Target: ribulose-phosphate 3-epimerase, from the Terrabacteria group.

Target sequence: MFQPVKIAPSILSADFMNLQRDIEAIQAAGAGYVHVDVMDGHFVPNLTMGVPVVKQLKKITDMPLDVHLMISNPLEQLPWFLEAGADIVTVHAEAAAGYQLERAVEMIHAAGAKAAASVKPHTPVEVLAPVMAQLDMVLIMSVEPGFSGQ

Starting binder, a 93-residue minibinder: RRPHLRNSLGNTLDLRTETSPDGTSRRIRATEIRVDADGRRHRTDIDITETDPDGADVHISSDDASAEQVELLQQLARANGITLAVQMDLPLN

Predicted complex (target, then binder):
């Protein structure tokens, strides 16, 4: 079975004043996506970037924008990031009570984007089961969300 | 072409892609070094060999990621034909 695998360098630790240069370098090296970590200070103890950054990234690169929503209200904010041009959106199962994870996947697909879901390191992967057959991507994170740089 | 990206904290990403001489496979290798606020180094390696049409052979190791969670996610992605993405940091330059 063929499994597409992509390397998704996050811009969180990039040089924000020279971001286009850094993105061009990773594209030439064979990176698959530009990874955008959106943190709201509530789901995780960090506050990062949002819609204006995604909009500007869409203007400077043709690489798919892989937007990772580490936020406590993903269903409310999803339309904002989809309108901004996110190509792939990841929602956390821990932020989506009841059927909200399934609803988030439906909203992403309705906008023509690719859907992904993720879990924090201590959350069992099995909580993704209700949406697994509908996902386009699964994300492996190198660190616990919100604790980069600690 | 092979970028080496480094920021003032010592974070690096070494990412390279090589295509086999006969064009039937390619190898993607990445090494991420991330330095935390305490000066500790956290390493993640990925080594992918893609062979058309046989698929991909993927090796991932990380100081921070649970080996069990990584293996489960790889297995689930393969079983469902889902793209597996490995997040790495793009360091400040």
């Amino acid at each position: 079975m063929f499994q597409p695998v992509k390397i998704a360098p996050s811009i969180l630790s990039a040089d924000f004043m020279n971001l286009q240069r850094d993105i061009e370098a990773i594209q030439a090296a064979g990176a698959g996506y530009v990874h955008v970590d959106v943190m709201d200070g509530h789901f995780v103890p960090n506050l990062t970037m949002g819609v204006p950054v995604v909009k500007q990234l869409k203007k400077i690169t043709d690489m798919p924008l892989d937007v990772h929503l580490m936020i406590s209200n993903p269903l409310e904010q999803l339309p904002w990031f989809l309108e901004a041009g996110a190509d792939i959106v990841t929602v956390h199962a821990e932020a989506a009570a009841g059927y909200q994870l399934e609803r988030a996947v439906e909203m992403i697909h309705a906008a023509g984007a690719k859907a992904a879901a993720s879990v924090k390191p201590h959350t069992p992967v099995e909580v993704l089961a209700p949406v697994m057959a509908q996902l386009d991507m699964v994300l492996i994170m190198s660190v616990e969300p919100g604790f980069s740089g600690q | 072409r092979r970028p080496h990206l480094r920021n003032s904290l010592g974070n690096t990403l070494d990412l390279r892609t090589e295509t086999s001489p006969d064009g039937t496979s390619r190898r993607i290798r990445a090494t991420e070094i991330r330095v935390d606020a305490d000066g500790r180094r956290h390493r993640t390696d990925i080594d992918i060999t893609e062979t058309d049409p046989d698929g991909a052979d993927v090796h991932i190791s990380s100081d921070d990621a649970s080996a069990e969670q990584v293996e489960l996610l790889q297995q689930l992605a393969r079983a469902n034909g889902i793209t597996l993405a490995v997040q790495m940091d793009l360091p400040l330059n």

All structures here are predicted, and each effect comes from comparing a structure prediction model's scores for the interface; nothing was measured.

The first variant is Val86Ile, in the binder's strand 6. Val86 pairs backbone to backbone with the target's Lys6 and Ala8. The swap is predicted to be neutral, and the starting design stays the current lead. Ile86 keeps both hydrogen bonds and adds a contact with the target's Ile7, while small contacts elsewhere disappear, including those of the binder's Pro3 with Ala29 and Leu92 with Ser13. These losses may offset the gain from the larger side chain.

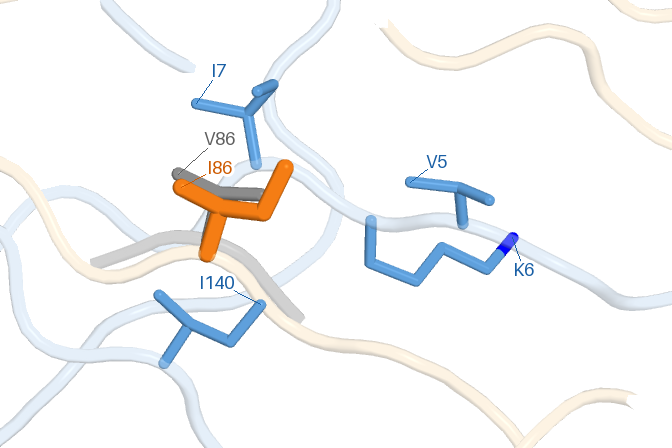
Close-up of Val86Ile with the target's Val5, Lys6, Ile7 and Ile140; the old side chain is gray, the new one orange and the target's residues blue. Each close-up shows one of several predicted models, with close polar atoms joined by dashes; the discussion ignores those that don't recur across predictions.

Leu73Ala trims a leucine on the binder's helix 1 down to a methyl group. Leu73 sits against the target's Val125, Val138 and Ile140, all hydrophobic. The variant is expected to be a far weaker binder, and the lead is unchanged. The model no longer places the binder with confidence, so there are no new contacts to read. Alanine is probably too small to replace the greasy surface that leucine buries here.

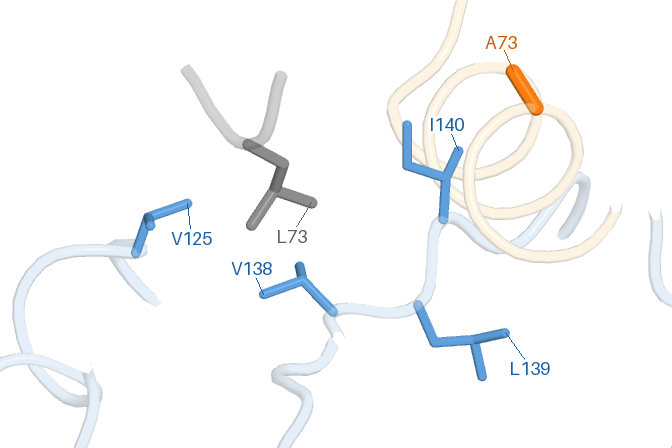
Close-up of Leu73Ala, laid onto the earlier design's pose, with the target's Val125, Val138, Leu139 and Ile140.

Ile82Leu exchanges one hydrophobic side chain for another of the same size, in the loop before strand 6. Ile82 touches the target's Met132, Leu135, Asp136 and Met137. The variant ranks higher and becomes the current lead. Leu82 keeps Leu135, Asp136 and Met137 but gives up Met132, and a few hydrogen bonds elsewhere are lost, among them one from the Gln87 side chain to the backbone of the target's Ser142. The contact list doesn't explain the gain; leucine's different shape may simply suit the site better.

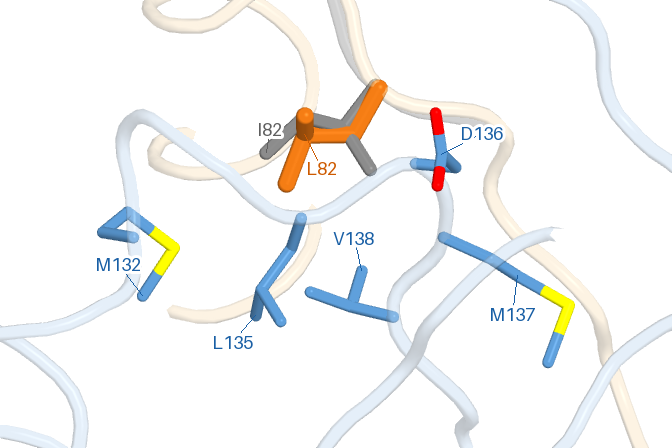
Close-up of Ile82Leu with the target's Met132, Leu135, Asp136, Met137 and Val138.

Ala56Phe/Leu76Phe/Arg78Thr puts two aromatic rings into the binder and removes a positive charge. Ala56, in strand 5, lies at the fringe of the target's Phe2, Gln3 and Val5; Leu76, on helix 1, meets Met132; Arg78, also on helix 1, is only near Met1 and Gln3. The variant is predicted to bind worse, so the lead stands. Phe56 reaches Pro4 and Val5, and Phe76 touches Val125 and Met132, but Thr78 has no lasting contact. The whole pose moves, and the binder's Ile46 loses the target's Ile7. The extra bulk may be what shifts the pose, though the three swaps can't be separated.

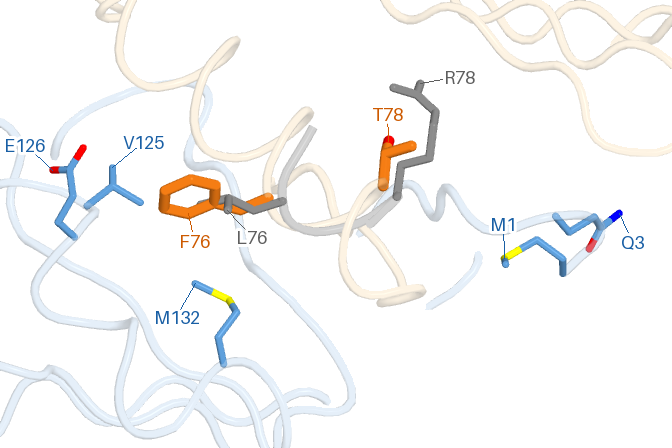
Close-up of Leu76Phe and Arg78Thr with the target's Met1, Gln3, Val125, Glu126 and Met132.

Leu15Gln/Ile48Leu/Leu90Tyr changes three hydrophobic positions at once. Leu15, in strand 2, rests against the target's Ile7, Ala29 and Ala31; Ile48, in strand 4, against Val5 and Ile7. Leu90, in the loop after strand 6, touches Ala14, Asp22 and Ile26 and pairs its backbone with Ser10 and Ala14. The predicted effect is strongly negative, and the lead holds. The model can't settle on a pose, so the new contacts are unknown. Placing glutamine's polar group among Ile7 and the two alanines is a plausible contributor, but the variant doesn't isolate it.

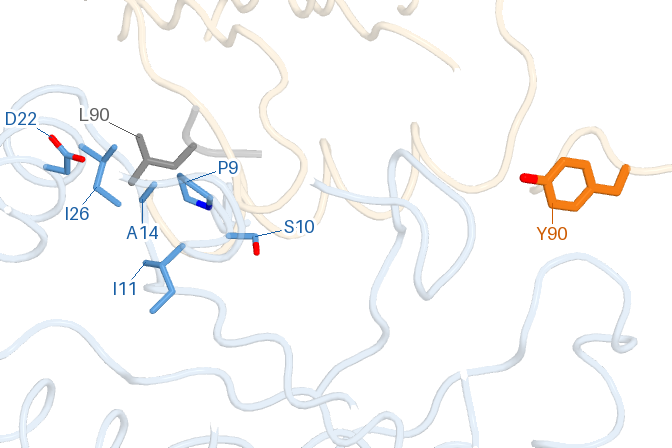
Close-up of Leu90Tyr, laid onto the earlier design's pose, with the target's Pro9, Ser10, Ile11, Ala14, Asp22 and Ile26.

Asn80Tyr places a large aromatic side chain near the end of helix 1, where Asn80 only grazes the target's Met132 and Ala133. This variant ranks lower than the current lead, which is kept. Tyr80 does make fuller contact with both residues, and the binder's Gln69 gains a side-chain hydrogen bond to the backbone of Lys120. Leu90 trades Asp22 for Pro9. On contacts alone the swap looks favorable, so the drop remains unexplained.

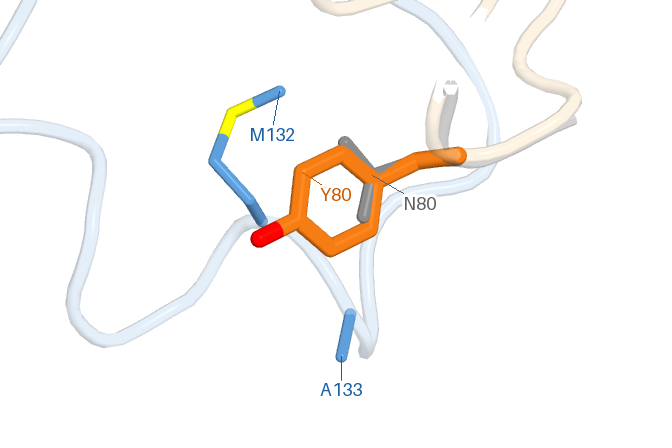
Close-up of Asn80Tyr with the target's Met132 and Ala133.

Leu84Met works in the middle of strand 6. Leu84 sits on the target's Val5 and Ile140, and its backbone pairs with Pro4 and Lys6. The variant is expected to be a weaker binder, and the lead remains. Met84 still covers Val5 and Ile140 but loses the backbone hydrogen bond with Pro4. Leu73 also loses its contact with Ile140, while Ser62 and Gln69 pick up side-chain hydrogen bonds to the target's backbone. The lost strand pairing is a likely part of the cost.

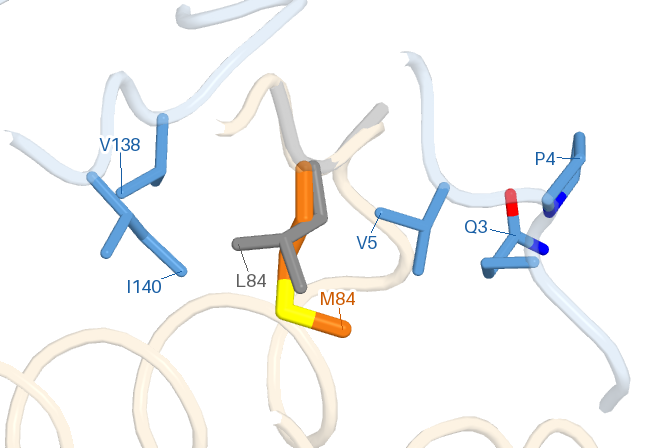
Close-up of Leu84Met with the target's Gln3, Pro4, Val5, Val138 and Ile140.

Leu82Ile/Gln87Pro returns position 82 to its starting residue and puts a proline into strand 6. Leu82 touches the target's Leu135, Asp136 and Met137; Gln87 touches Ser10 and His35 and pairs its backbone with Ile140. The variant is predicted to bind far worse, and the lead is not replaced. No reliable pose comes out of the model. Isoleucine at 82 was already present in the starting design, which had a readable interface, so the proline is the likelier main problem: it generally disrupts paired strands.

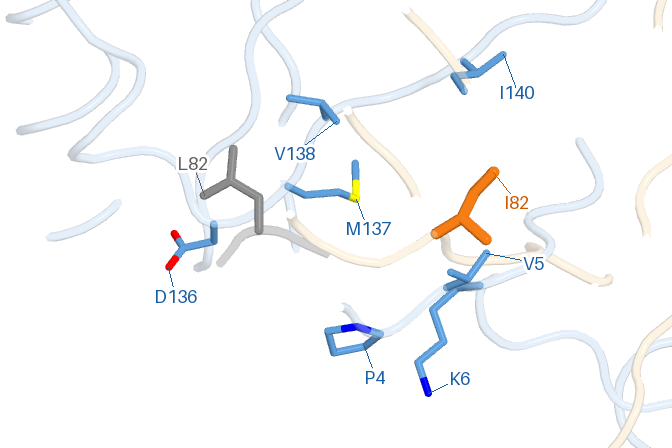
Close-up of Leu82Ile, laid onto the earlier design's pose, with the target's Pro4, Val5, Lys6, Asp136, Met137, Val138 and Ile140.

Leu82Ser/Thr83Ile alters two neighbors, one in the loop and one at the start of strand 6. Leu82 has the contacts just described, and Thr83 touches the target's Pro4, Tyr33 and Met137 while pairing its backbone with Asp136 and Val138. The variant ranks far lower, leaving the lead in place. Again the binder has no dependable position on the target. Serine is small and polar and would cover Leu135 and Met137 poorly, which may matter, but the share of each swap is unknown.

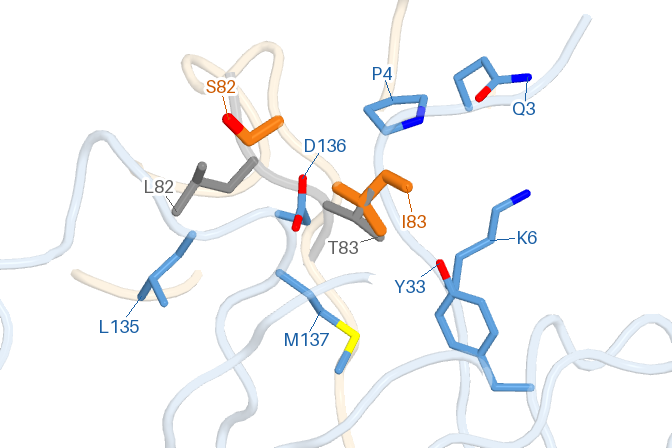
Close-up of Thr83Ile and Leu82Ser with the target's Gln3, Pro4, Lys6, Tyr33, Leu135, Asp136 and Met137.

Asp54Leu/Leu84Trp/Leu92Ala spreads its swaps over two loops and strand 6. Asp54 is just within reach of the target's Phe2. Leu84 lies on Val5 and Ile140, with backbone pairing to Pro4 and Lys6, and Leu92 touches Ala14 and Asp15 and pairs its backbone with Ser13. A much weaker binder is predicted, and the lead carries on. The modelled complex is too uncertain to give contacts. Tryptophan may be too bulky for the place leucine fills at 84, but the swaps came together and none can be singled out.

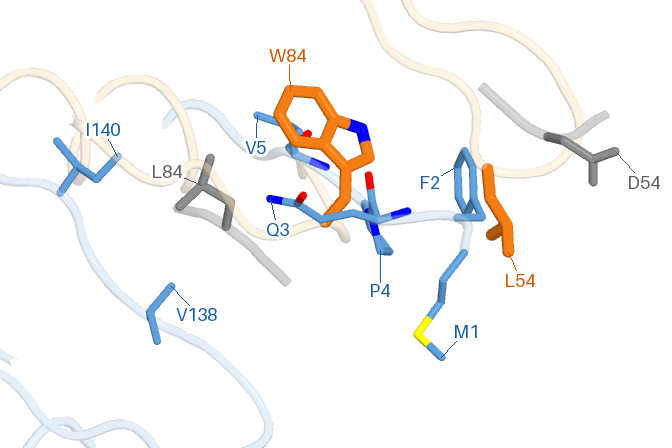
Close-up of Leu84Trp and Asp54Leu, laid onto the earlier design's pose, with the target's Met1, Phe2, Gln3, Pro4, Val5, Val138 and Ile140.

Ala56Ile/Pro91Asn enlarges the strand 5 position again and swaps a proline in the C-terminal loop. Ala56 lies near the target's Phe2, Gln3 and Val5, and Pro91 near Ser13 and Ala14, neither closely. The predicted effect is negative, so the lead stays. Ile56 gains Phe2 and Pro4, but Asn91 has only a marginal approach to Ser13. Nearby, Leu92 loses its backbone hydrogen bond with Ser13 and its contact with Ala14, and Leu90 loses Asp22. Weaker hold by this loop may outweigh the new contacts at 56.

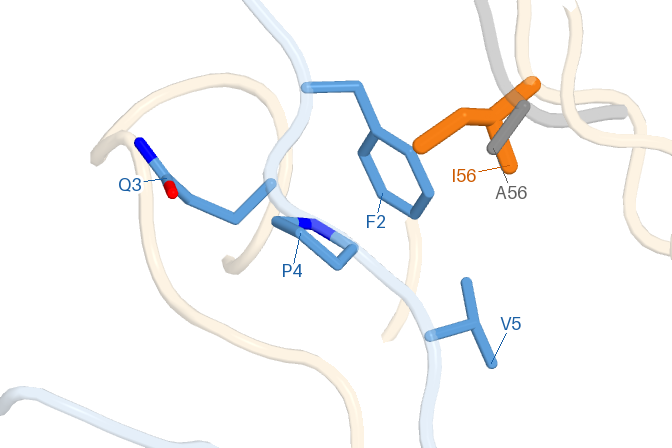
Close-up of Ala56Ile with the target's Phe2, Gln3, Pro4 and Val5.

Leu5Phe/Arg78Ser pairs a larger side chain in strand 1 with the loss of a charge on helix 1. Leu5 is only close to the target's Ile26, and Arg78 only close to Met1 and Gln3. The variant is expected to be a stronger binder and takes over as the current lead. Phe5 now rests on Ala25 and Ile26, while Ser78 makes no steady contact. The C-terminal loop gains too: the Asp89 side chain hydrogen-bonds to Ser13, and Asn93 pairs its backbone with the same residue. Phenylalanine's larger hydrophobic surface probably helps, though Arg78Ser isn't ruled out as a contributor.

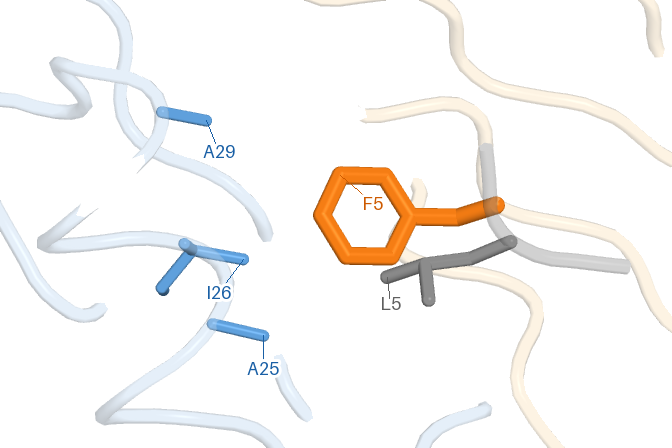
Close-up of Leu5Phe with the target's Ala25, Ile26 and Ala29.

Pro3Val is a single swap in strand 1, next to the same target helix. Pro3 touches only Ala29. The variant ranks higher, and it is the new current lead. Val3 meets Ala25, Ile26 and Ala29, and Leu15 gains Ile26. Thr17 exchanges a side-chain hydrogen bond to the backbone of Ala29 for a backbone-to-backbone one. Valine's wider hydrophobic contact is a reasonable explanation.

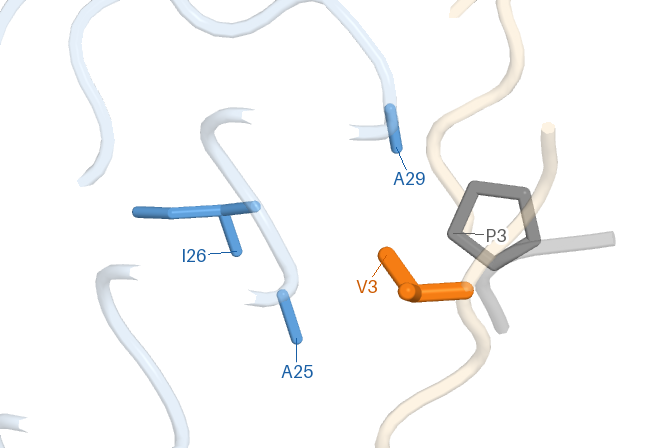
Close-up of Pro3Val with the target's Ala25, Ile26 and Ala29.

Arg34Met/Gln87Thr/Leu90Met combines swaps in strand 3, strand 6 and the loop after it. Arg34 touches the target's Val143. Gln87 touches Ser10, His35 and Leu139 and pairs its backbone with Ile140. Leu90 touches Ala14 and Ile26 and pairs its backbone with Ser10 and Ala14. The variant is predicted to bind better and becomes the current lead. Met34 keeps Val143 and adds Phe147, which the binder's Asp36 and His42 now touch as well. Thr87 keeps His35 and the pairing with Ile140, and its backbone gains hydrogen bonds to Ser142. Met90 spans Pro9, Ser10, Ile11, Asp22 and Ile26, though it loses Ala14. Replacing a charged side chain with a hydrophobic one beside Val143 and Phe147 makes sense, but the gain belongs to the three swaps jointly.

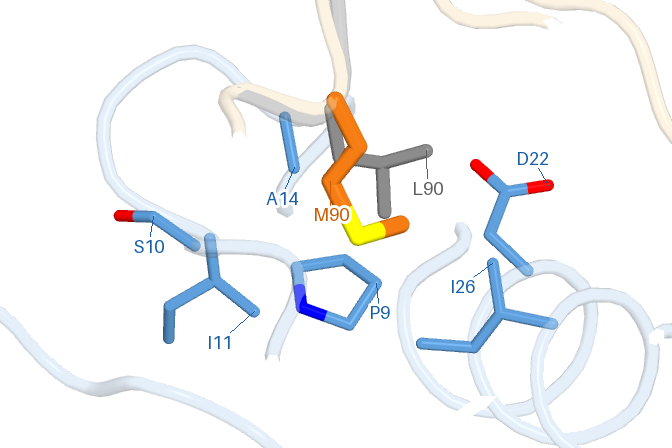
Close-up of Leu90Met with the target's Pro9, Ser10, Ile11, Ala14, Asp22 and Ile26.

Ser78Arg/Asn80Tyr/Met90Leu brings back earlier residues at 78 and 90 and tries tyrosine at 80 once more. Ser78 is barely within range of the target's Gln3, Asn80 touches Met132, and Met90 has the broad contacts just listed. The variant is predicted to bind far worse, and the lead is retained. Arg78 hydrogen-bonds to Gln3 and Tyr80 touches Met132 and Ala133, but Leu90 keeps only Ile26 and the backbone bond with Ser10. Thr17 also loses its backbone pairing with Ala29. The reduced contact at 90 may contribute, and Asn80Tyr was unfavorable by itself earlier, yet neither accounts clearly for so large a drop.

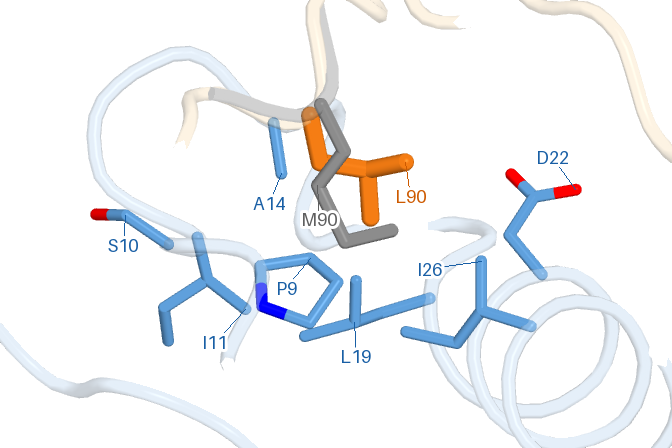
Close-up of Met90Leu with the target's Pro9, Ser10, Ile11, Ala14, Leu19, Asp22 and Ile26.

Glu32Pro/Asn80Gln/Pro91Phe reaches into strand 3, helix 1 and the C-terminal loop. The Glu32 side chain hydrogen-bonds to the target's Ser142, Asn80 touches Met132, and Pro91 is loosely near Ser13. The predicted effect is strongly negative; the lead is unaffected. The model offers no believable placement to inspect. Proline can't supply glutamate's side-chain hydrogen bond and tends to disturb strands, so Glu32Pro is a plausible cause, but not an isolated one.

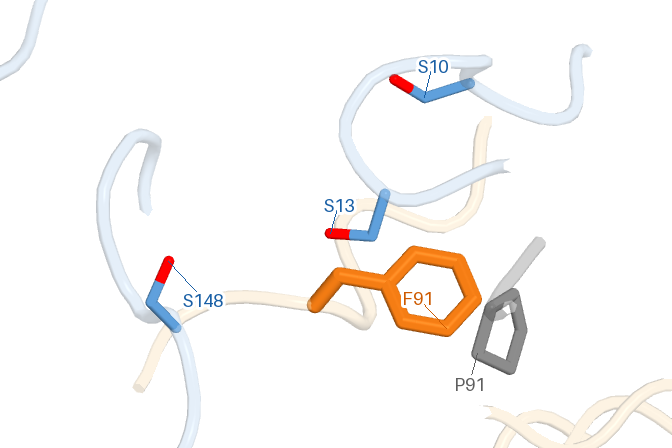
Close-up of Pro91Phe, laid onto the earlier design's pose, with the target's Ser10, Ser13 and Ser148.

Leu9Glu/His42Met/Leu82Trp joins two loop swaps with one in strand 4. Leu9 has no steady partner on the target, His42 touches Phe147, and Leu82 touches Leu135, Asp136 and Met137. The variant ranks lower, and the lead keeps its place. Trp82 gains contacts with Met132 and Val138 and side-chain hydrogen bonds to the backbone of Met132 and Leu135. Glu9 still touches nothing, and Met42 loses Phe147, as does Met34 nearby. The weakened grip on Phe147 may outweigh what tryptophan adds, but the swaps aren't separated.

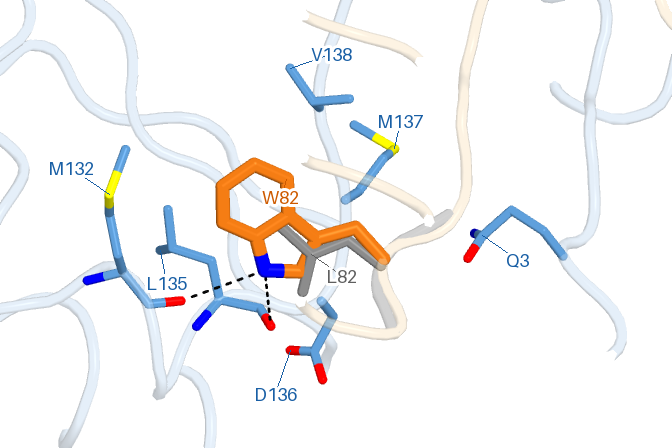
Close-up of Leu82Trp with the target's Gln3, Met132, Leu135, Asp136, Met137 and Val138.

The overall best is therefore the Arg34Met/Gln87Thr/Leu90Met variant, which also carries Ile82Leu, Leu5Phe/Arg78Ser and Pro3Val. It is predicted to bind far better than the starting design, with a confidently modelled interface.

Final binder: RRVHFRNSLGNTLDLRTETSPDGTSRRIRATEIMVDADGRRHRTDIDITETDPDGADVHISSDDASAEQVELLQQLASANGLTLAVTMDMPLN

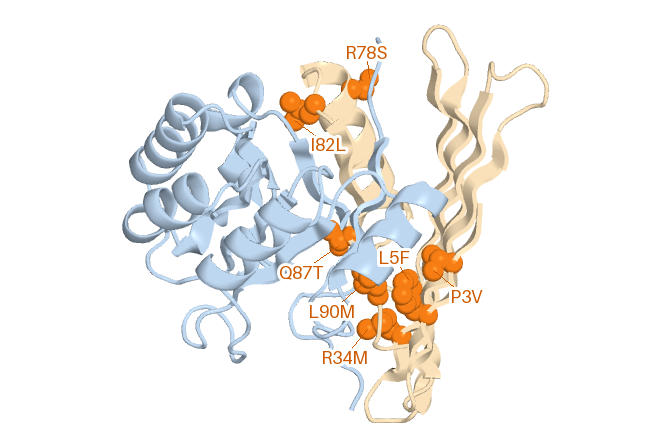
The whole final complex, with the target in pale blue, the binder in pale orange and the side chains that differ from the start as orange spheres.

What the predictions favor on this target is, first, a strand that pairs with its exposed backbone. Binder residues 83 to 88 form hydrogen bonds with the target's Pro4, Lys6, Ala8 and Ser10 on one side and Asp136, Val138, Ile140 and Ser142 on the other. Proline at 87 is best avoided. Leucine suits position 84, where methionine alone is predicted to be worse and tryptophan appears only in a combination predicted to be far weaker. Position 86 accepts valine or isoleucine equally.

Next come the hydrophobic anchors. Position 73 needs more than alanine against Val125, Val138 and Ile140, and leucine serves well. At 82, leucine is favored over isoleucine; serine and tryptophan both appear in weaker combinations. Leucine at 15 faces Ile7, Ile26 and the nearby alanines, where a polar residue looks risky though it was never tested alone.

The target's helix around Ala25, Ile26 and Ala29 favors hydrophobic side chains from strand 1: valine at 3, and probably phenylalanine at 5. Methionine at 90 reaches the same helix and the Pro9 to Ile11 stretch, and methionine at 34 suits Val143 and Phe147, but both arrived in one combined change, so their separate worth is uncertain.

Finally, extra contact is not a reliable guide. Tyrosine at 80 touches more of the target yet is predicted to bind worse, and larger side chains at 56 gain contacts only in variants that rank lower. Position 78 remains unsettled, since it never changed alone.